# Editing a minibinder against a Paucilactobacillus amidase

The binder covered a largely helical patch on an amidase from Paucilactobacillus, together with neighboring loops. This surface mixed polar and charged side chains with nonpolar ones, and two helices of the 74-residue minibinder lay across it.

Target sequence: MNDVLIVVDVQKGLNEIPDFNHFLTRINHRIMSYRTVGKQVIFVQHNDKDMPLNSKSWEFADQLDITNADSVVSKTYPDSFLETNLESILRDNEYTNFEICGAQTEYCIDTTIRVGFHLGYQISVQHDLVGTLNNEIMTAEQINKHHEHIWQGRFAKVF

Starting binder: MARKMSREEARRVREEMLRHFRKQLKYVSGELREEVLEQYKEIVRKQFIELGAFETSEEEVEEFLRRLEEEARR

This is the structural model for those sequences.
Amino acid sequence: MNDVLIVVDVQKGLNEIPDFNHFLTRINHRIMSYRTVGKQVIFVQHNDKDMPLNSKSWEFADQLDITNADSVVSKTYPDSFLETNLESILRDNEYTNFEICGAQTEYCIDTTIRVGFHLGYQISVQHDLVGTLNNEIMTAEQINKHHEHIWQGRFAKVF
Amino acid sequence: MARKMSREEARRVREEMLRHFRKQLKYVSGELREEVLEQYKEIVRKQFIELGAFETSEEEVEEFLRRLEEEARR
Repeated sequence: MNDVLIVVDVQKGLNEIPDFNHFLTRINHRIMSYRTVGKQVIFVQHNDKDMPLNSKSWEFADQLDITNADSVVSKTYPDSFLETNLESILRDNEYTNFEICGAQTEYCIDTTIRVGFHLGYQISVQHDLVGTLNNEIMTAEQINKHHEHIWQGRFAKVF
Repeated sequence: MARKMSREEARRVREEMLRHFRKQLKYVSGELREEVLEQYKEIVRKQFIELGAFETSEEEVEEFLRRLEEEARR
């Protein structure tokens, strides 16, 4: 396990991610694993014109195991660090490494991994804990595998 | 790693896990419901027995595992 788990953008507006219900069960399993050893979980919540602040689509997925005691970082860019308090939270707790999961693999997850790596953090990703949508070029599964392959050994440890 | 948790802390963690488990069961059925049950049982066995993270007896752990199974059957 890393110092902290960062859960990115597990929100209602992304509920068309293939097998979303099962995806949530895997994420919740990892969240509970961190909680049982007393480690923090940080939730990142995105908003923009397509997922407006305070809209239904902006809300965290109902199935997500978030509590009122958990830290929430609001963002408006794919980069979870840009114009947010995420790095302040990590530095104030003296975290030097983090695990990341959530959505979307090729947007917010990929951007946050590459920026976090640049900032000097050691990063881990569990296999099958990133999710996205199919597009006209690739399936969600292909996108996930492709990005895990890119990250492994260069930006993060995929395990 | 963090300091080993006391028996009292272990009980509070188990009750919190049960609350989260009940919530998650509202969203799953069939094979996925069984998968969620096994996920929680795995966490309990690993953290409470294998890693020795808590001051908890095997009997208390086995009793809690049965409670999880009972909740899943509702």

All structures and outcomes here were computed, with no affinity measurements behind them. Each step edited the binder and was compared with the parent sequence, meaning the best design up to that point.

## 1. Val13 to Gly and Met17 to Asp

With Val13 to Gly and Met17 to Asp, predicted association was strongly disfavored relative to the parent sequence. In the first helix, Met17 had rested on target Met32 and Thr36, while Val13 grazed Thr36. The variant had no reliable placement. Either a charge against nonpolar surface or a helix-loosening glycine could have been responsible.

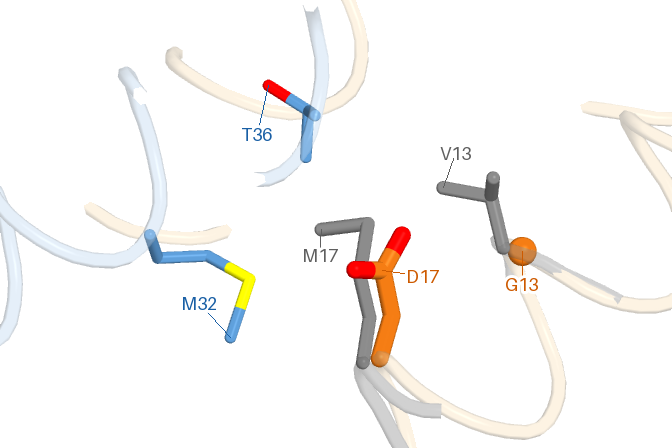
Val13 to Gly and Met17 to Asp, overlaid on the earlier pose near target Met32 and Thr36, with old side chains gray, new ones orange and target residues blue. The close-ups each come from a single predicted structure, whose polar contacts are dashed; a bond that most other predictions lack is treated as absent in the text.

## 2. Glu42 to Phe

In the Glu42 to Phe variant, predicted recognition of the target was far poorer. Glu42, in the second helix, had hydrogen-bonded to target His29. A phenyl ring cannot replace that bond and needs more room, which may explain why the model found no convincing pose.

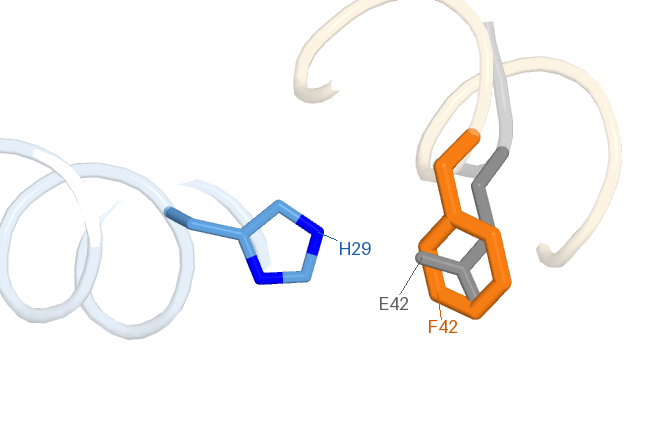
Glu42 to Phe beside target His29.

## 3. His20 to Arg

In the His20 to Arg variant, modelled recognition improved over the parent sequence. This first-helix position still lay against target Met32 and Asp65, but arginine added a salt bridge to Asp65 and a hydrogen bond to the backbone of target Ile66. Its long, positively charged side chain apparently suited this acidic loop. Arg20 was carried forward.

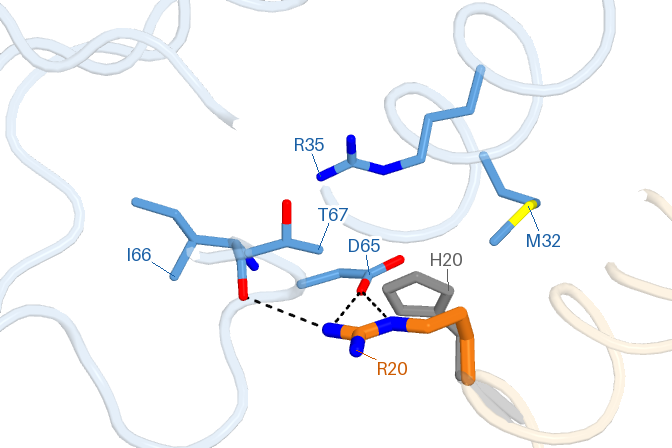
His20 to Arg among target Met32, Arg35, Asp65, Ile66 and Thr67.

## 4. Arg20 to Val

Introducing Arg20 to Val gave much looser predicted binding. Valine still touched target Met32 and Asp65 but lost the salt bridge and the Ile66 backbone bond. New hydrogen bonds elsewhere, including binder Gln24 to target Gln63, did not compensate. Filling the space was evidently less useful than supplying the polar tip.

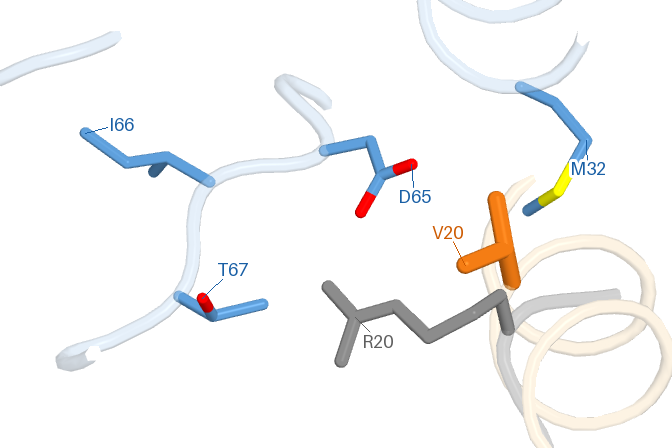
Arg20 to Val near target Met32, Asp65, Ile66 and Thr67.

## 5. Ile43 to Val

The Ile43 to Val variant was expected to bind far more weakly than the parent sequence. From the second helix, Ile43 had covered target His29, Met32 and Thr36; valine, one carbon smaller, no longer reached His29. Binder Met17 also lost its hold on Met32 and Thr36, suggesting that this small trim unsettled the surrounding packing.

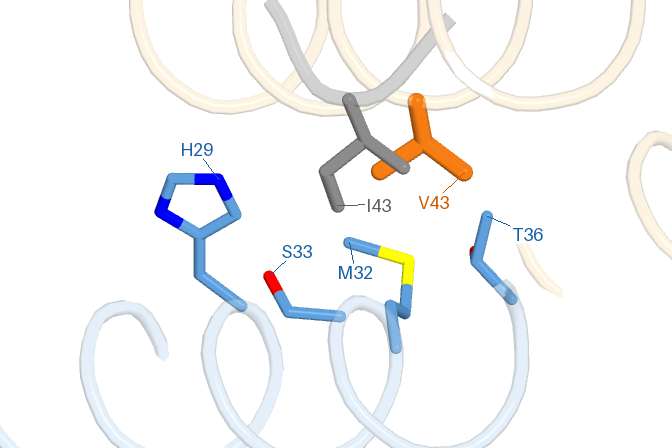
Ile43 to Val facing target His29, Met32, Ser33 and Thr36.

## 6. Leu32 to Asp

For the binder carrying Leu32 to Asp, computed association was heavily disfavored. Leu32, early in the second helix, had nestled against target Asn21, His22 and Thr25, and the variant could not be placed with confidence. Although those partners are polar, covering them with a short, charged side chain probably cost too much in lost hydration.

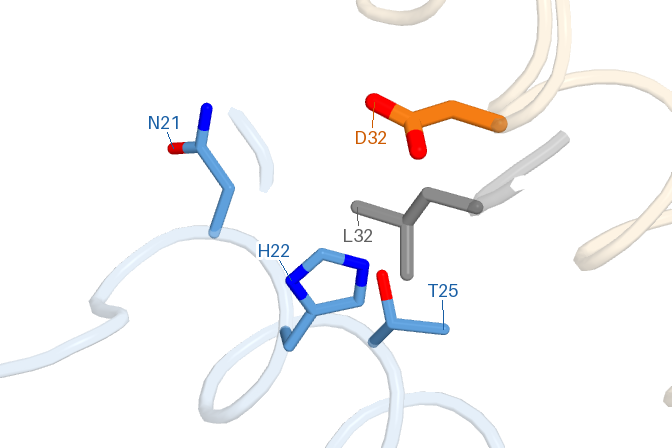
Leu32 to Asp near target Asn21, His22 and Thr25.

## 7. Met5 to Arg and Gln47 to Phe

With Met5 to Arg and Gln47 to Phe, predicted recognition was better. Loop residue Met5 had only brushed target Thr36, whereas arginine hydrogen-bonded to the backbones of Thr36 and Val37. In the second helix, phenylalanine turned Gln47's glancing contacts with target Met1, Ser33, Thr36 and Val37 into close packing. Either edit could have helped, and both were kept.

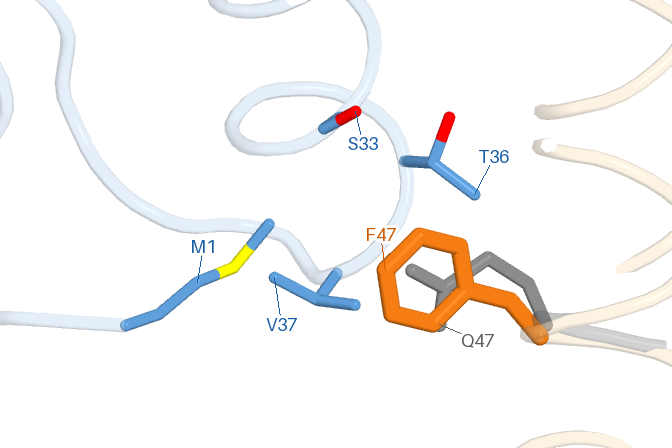
Gln47 to Phe with target Met1, Ser33, Thr36 and Val37.

## 8. Glu42 to Lys and Phe54 to Leu

In the Glu42 to Lys and Phe54 to Leu variant, modelled recognition was much poorer than in the parent sequence. Glu42 by then only skimmed target His29, while loop residue Phe54 leaned on target Thr36. No dependable pose emerged, and the charge reversal could not be separated from the loss of the ring.

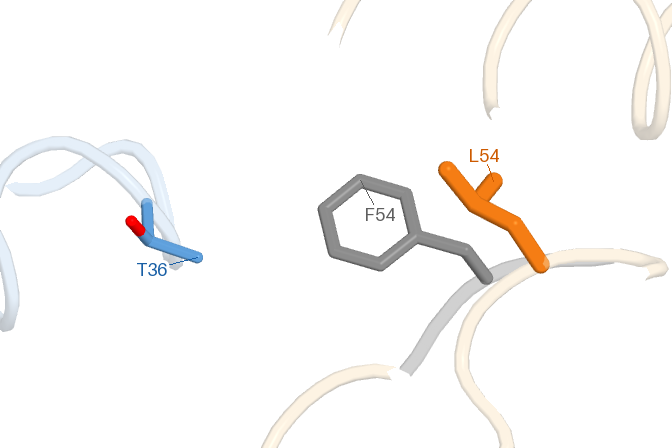
Phe54 to Leu beside target Thr36.

## 9. Tyr27 to Phe and Glu42 to Asp

Introducing Tyr27 to Phe and Glu42 to Asp loosened predicted binding considerably. In the first helix, phenylalanine preserved tyrosine's packing on target Asp62 and Gln63. The shorter Asp42 lost its faint touch on target His29, and binder Gln24 stopped packing against target Asn28. These modest shifts did not clearly account for so large a drop.

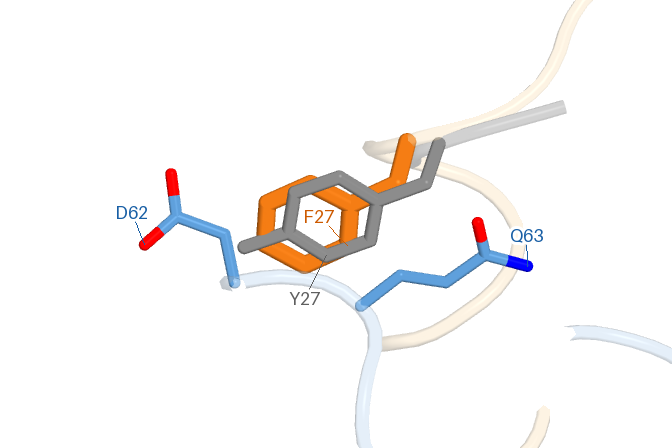
Tyr27 to Phe against target Asp62 and Gln63.

## 10. Met17 to Arg

The Met17 to Arg variant was expected to bind much more weakly. Methionine had fitted against target Met32 and Thr36, and arginine left the binder without a credible pose. Together with the earlier variant containing aspartate here, this suggested a site suited to an uncharged, nonpolar side chain.

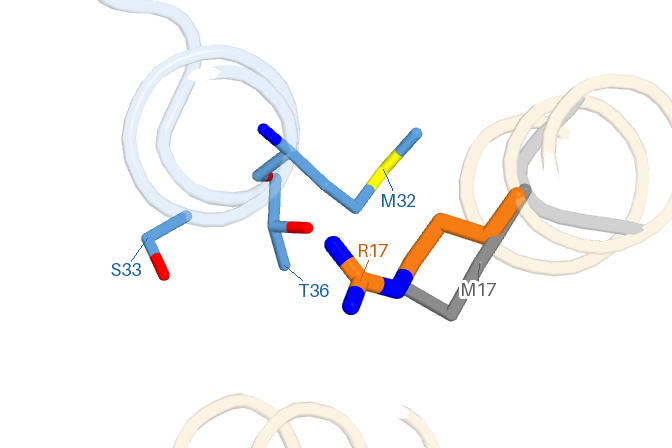
Met17 to Arg, overlaid on the earlier pose near target Met32, Ser33 and Thr36.

## 11. Glu35 to Asn

For the binder carrying Glu35 to Asn, predicted association was strongly disfavored. Both side chains, in the second helix, merely grazed target His22, so local contacts explained little. Farther away, binder Met17 slipped off target Thr36, and binder Arg20 lost its bond to target Ile66 and approached the like-charged target Arg35.

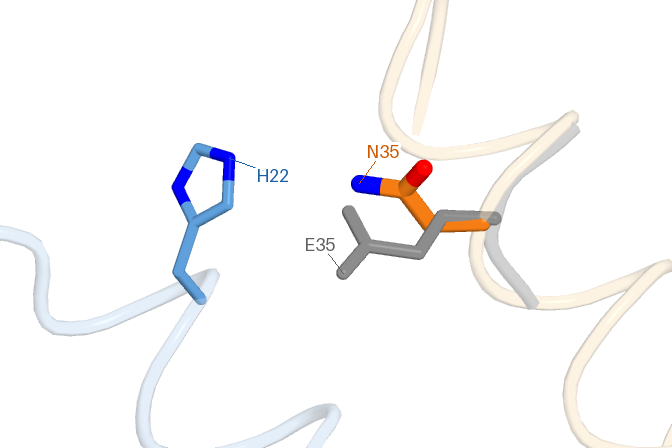
Glu35 to Asn beside target His22.

## 12. Ile43 to Val and Leu51 to Glu

With Ile43 to Val and Leu51 to Glu, computed recognition was poorer. Valine again fell short of target His29, while position 51, late in the second helix, made no lasting target contact in either form. Binder Met17 lost target Thr36, and binder Arg20 lost target Met32 and Ile66. The drop was milder than for valine alone, but the parent sequence differed, so Glu51 could not be credited.

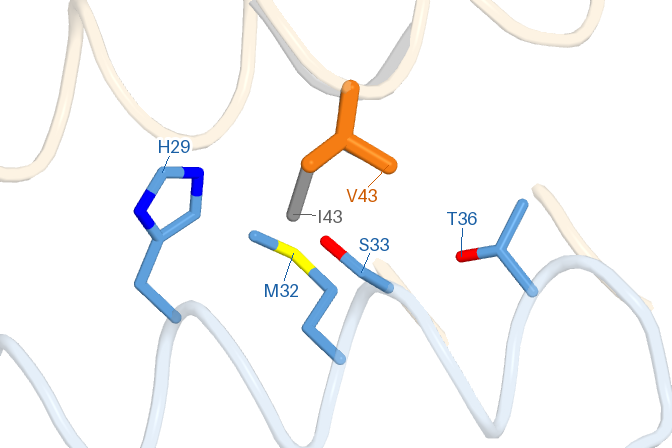
Ile43 to Val near target His29, Met32, Ser33 and Thr36.

## 13. Arg14 to Met and Ala53 to Leu

In the Arg14 to Met and Ala53 to Leu variant, predicted recognition improved over the parent sequence. Position 14, in the first helix, had no persistent target contact before or after. In the loop, leucine reached target Val37, which alanine had not. This nonpolar pairing was a plausible cause, though it was never tested alone. Both edits were retained.

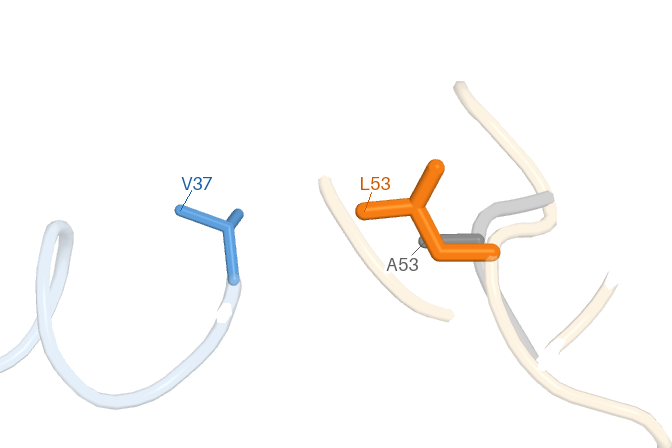
Ala53 to Leu beside target Val37.

## 14. Leu32 to Tyr

Introducing Leu32 to Tyr gave far looser modelled binding. Leucine's fit against target Asn21, His22 and Thr25 gave way to an uncertain placement of the whole binder. With both a small charged residue and a large aromatic one faring badly, this spot seemed to need a medium-sized aliphatic side chain.

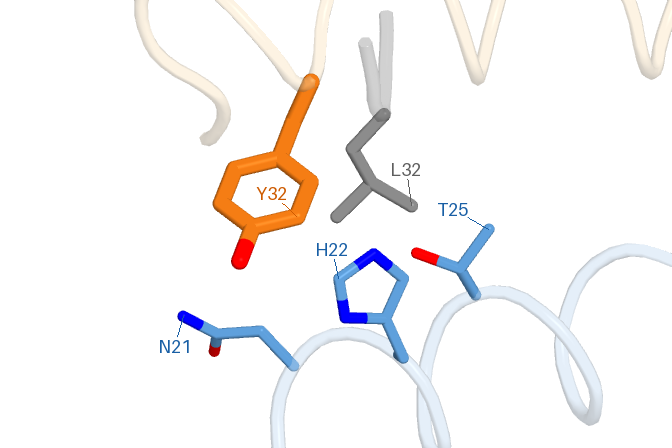
Leu32 to Tyr near target Asn21, His22 and Thr25.

## 15. Gln24 to Asn and Leu53 to Ile

The variant with Gln24 to Asn and Leu53 to Ile was expected to bind far more weakly. Gln24, in the first helix, had packed against and hydrogen-bonded to target Asn28; asparagine only brushed Asn28 and Gln63. Ile53 kept the contact with target Val37, while binder Met17 lost target Thr36. The shortened amide was the likelier cause, though the edits were not separated.

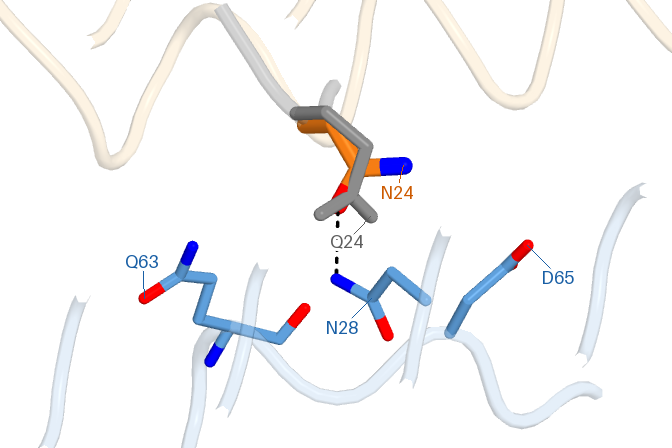
Gln24 to Asn near target Asn28, Gln63 and Asp65.

## 16. Glu42 to Asn and Phe47 to Leu

For the binder carrying Glu42 to Asn and Phe47 to Leu, predicted association was heavily disfavored, and no trustworthy pose remained. Phe47 had spanned target Met1, Ser33, Thr36 and Val37, which leucine might cover less well. Yet every variant replacing Glu42 had fared badly, despite its now marginal contact with target His29, so either edit could have mattered.

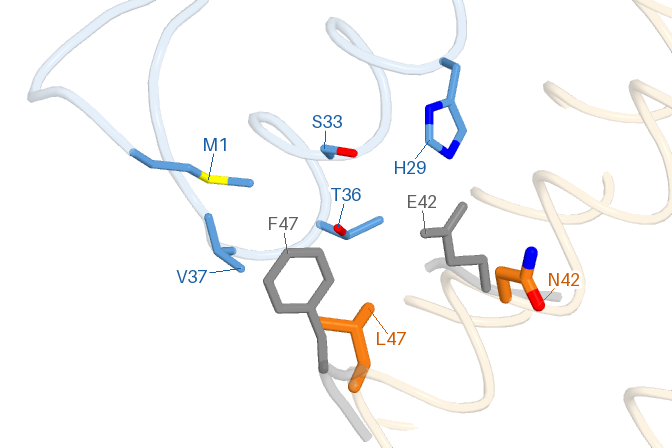
Phe47 to Leu and Glu42 to Asn with target Met1, His29, Ser33, Thr36 and Val37.

## 17. Arg20 to Tyr and Ile43 to Leu

With Arg20 to Tyr and Ile43 to Leu, modelled recognition was much poorer. Tyrosine lay against target Met32, Asp65 and Thr67 but, like valine, lacked arginine's salt bridge and backbone bond. Leu43 traded target Thr36 for Ser33, and binder Tyr40 lost target Met32. Both the missing charge and the altered branching may have contributed.

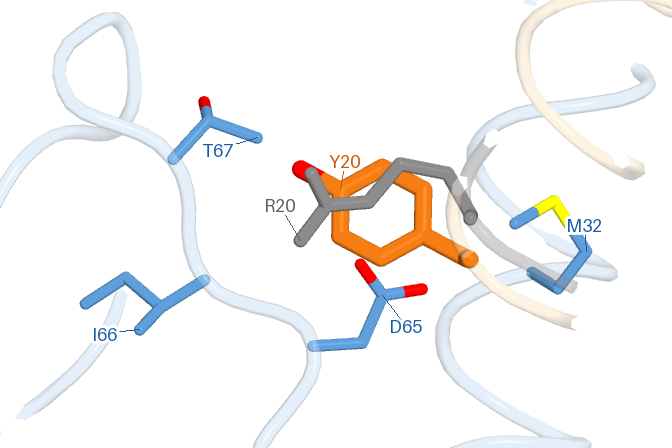
Arg20 to Tyr among target Met32, Asp65, Ile66 and Thr67.

## 18. Val13 to Ser

In the Val13 to Ser variant, predicted recognition was poorer than in the parent sequence. Val13 had by then settled against target Thr36, which the smaller, polar serine hardly reached. Binder Met17 lost Thr36 too, suggesting that valine supported its neighbor one helical turn away.

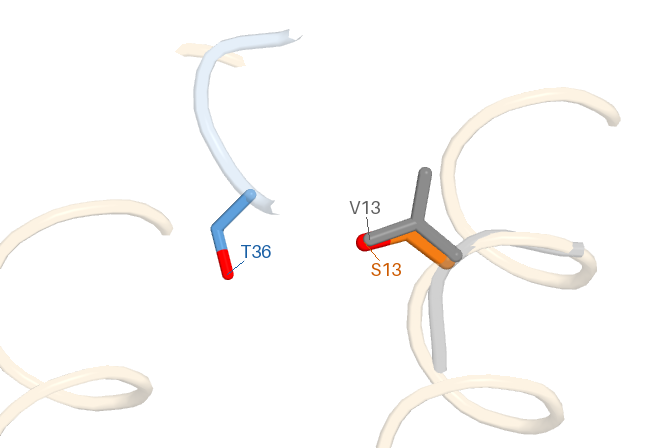
Val13 to Ser beside target Thr36.

## The resulting design

The best design came from step 13 and carried Met5 to Arg, Arg14 to Met, His20 to Arg, Gln47 to Phe and Ala53 to Leu. It was predicted to bind far better than the starting binder, with a confidently modelled interface.

Final binder: MARKRSREEARRVMEEMLRRFRKQLKYVSGELREEVLEQYKEIVRKFFIELGLFETSEEEVEEFLRRLEEEARR

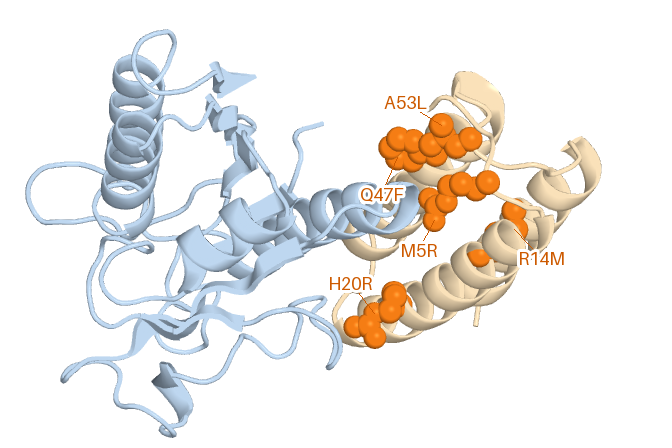
The final complex, with the target pale blue, the binder pale orange and side chains that differ from the start as orange spheres.

## What this target wants

The predictions favored nonpolar cover over target Met32, Thr36 and Val37, supplied by binder Val13, Met17, Tyr40, Ile43, Phe47 and Leu53. They also favored a medium-sized aliphatic residue, binder Leu32, against target Asn21, His22 and Thr25.

Around that packing, long polar side chains did best: binder Arg20 for target Asp65 and the Ile66 backbone, and binder Gln24 for target Asn28. Binder Arg5 reached the backbones of target Thr36 and Val37, although its benefit, like those of Phe47 and Leu53, was seen only in a paired edit.

The predictions argued against charge at binder positions 17 and 32, an aromatic ring at 32, smaller side chains at 13 and 43, and losing arginine at 20. They also favored keeping binder Glu35 and Glu42, for reasons their sparse contacts did not reveal.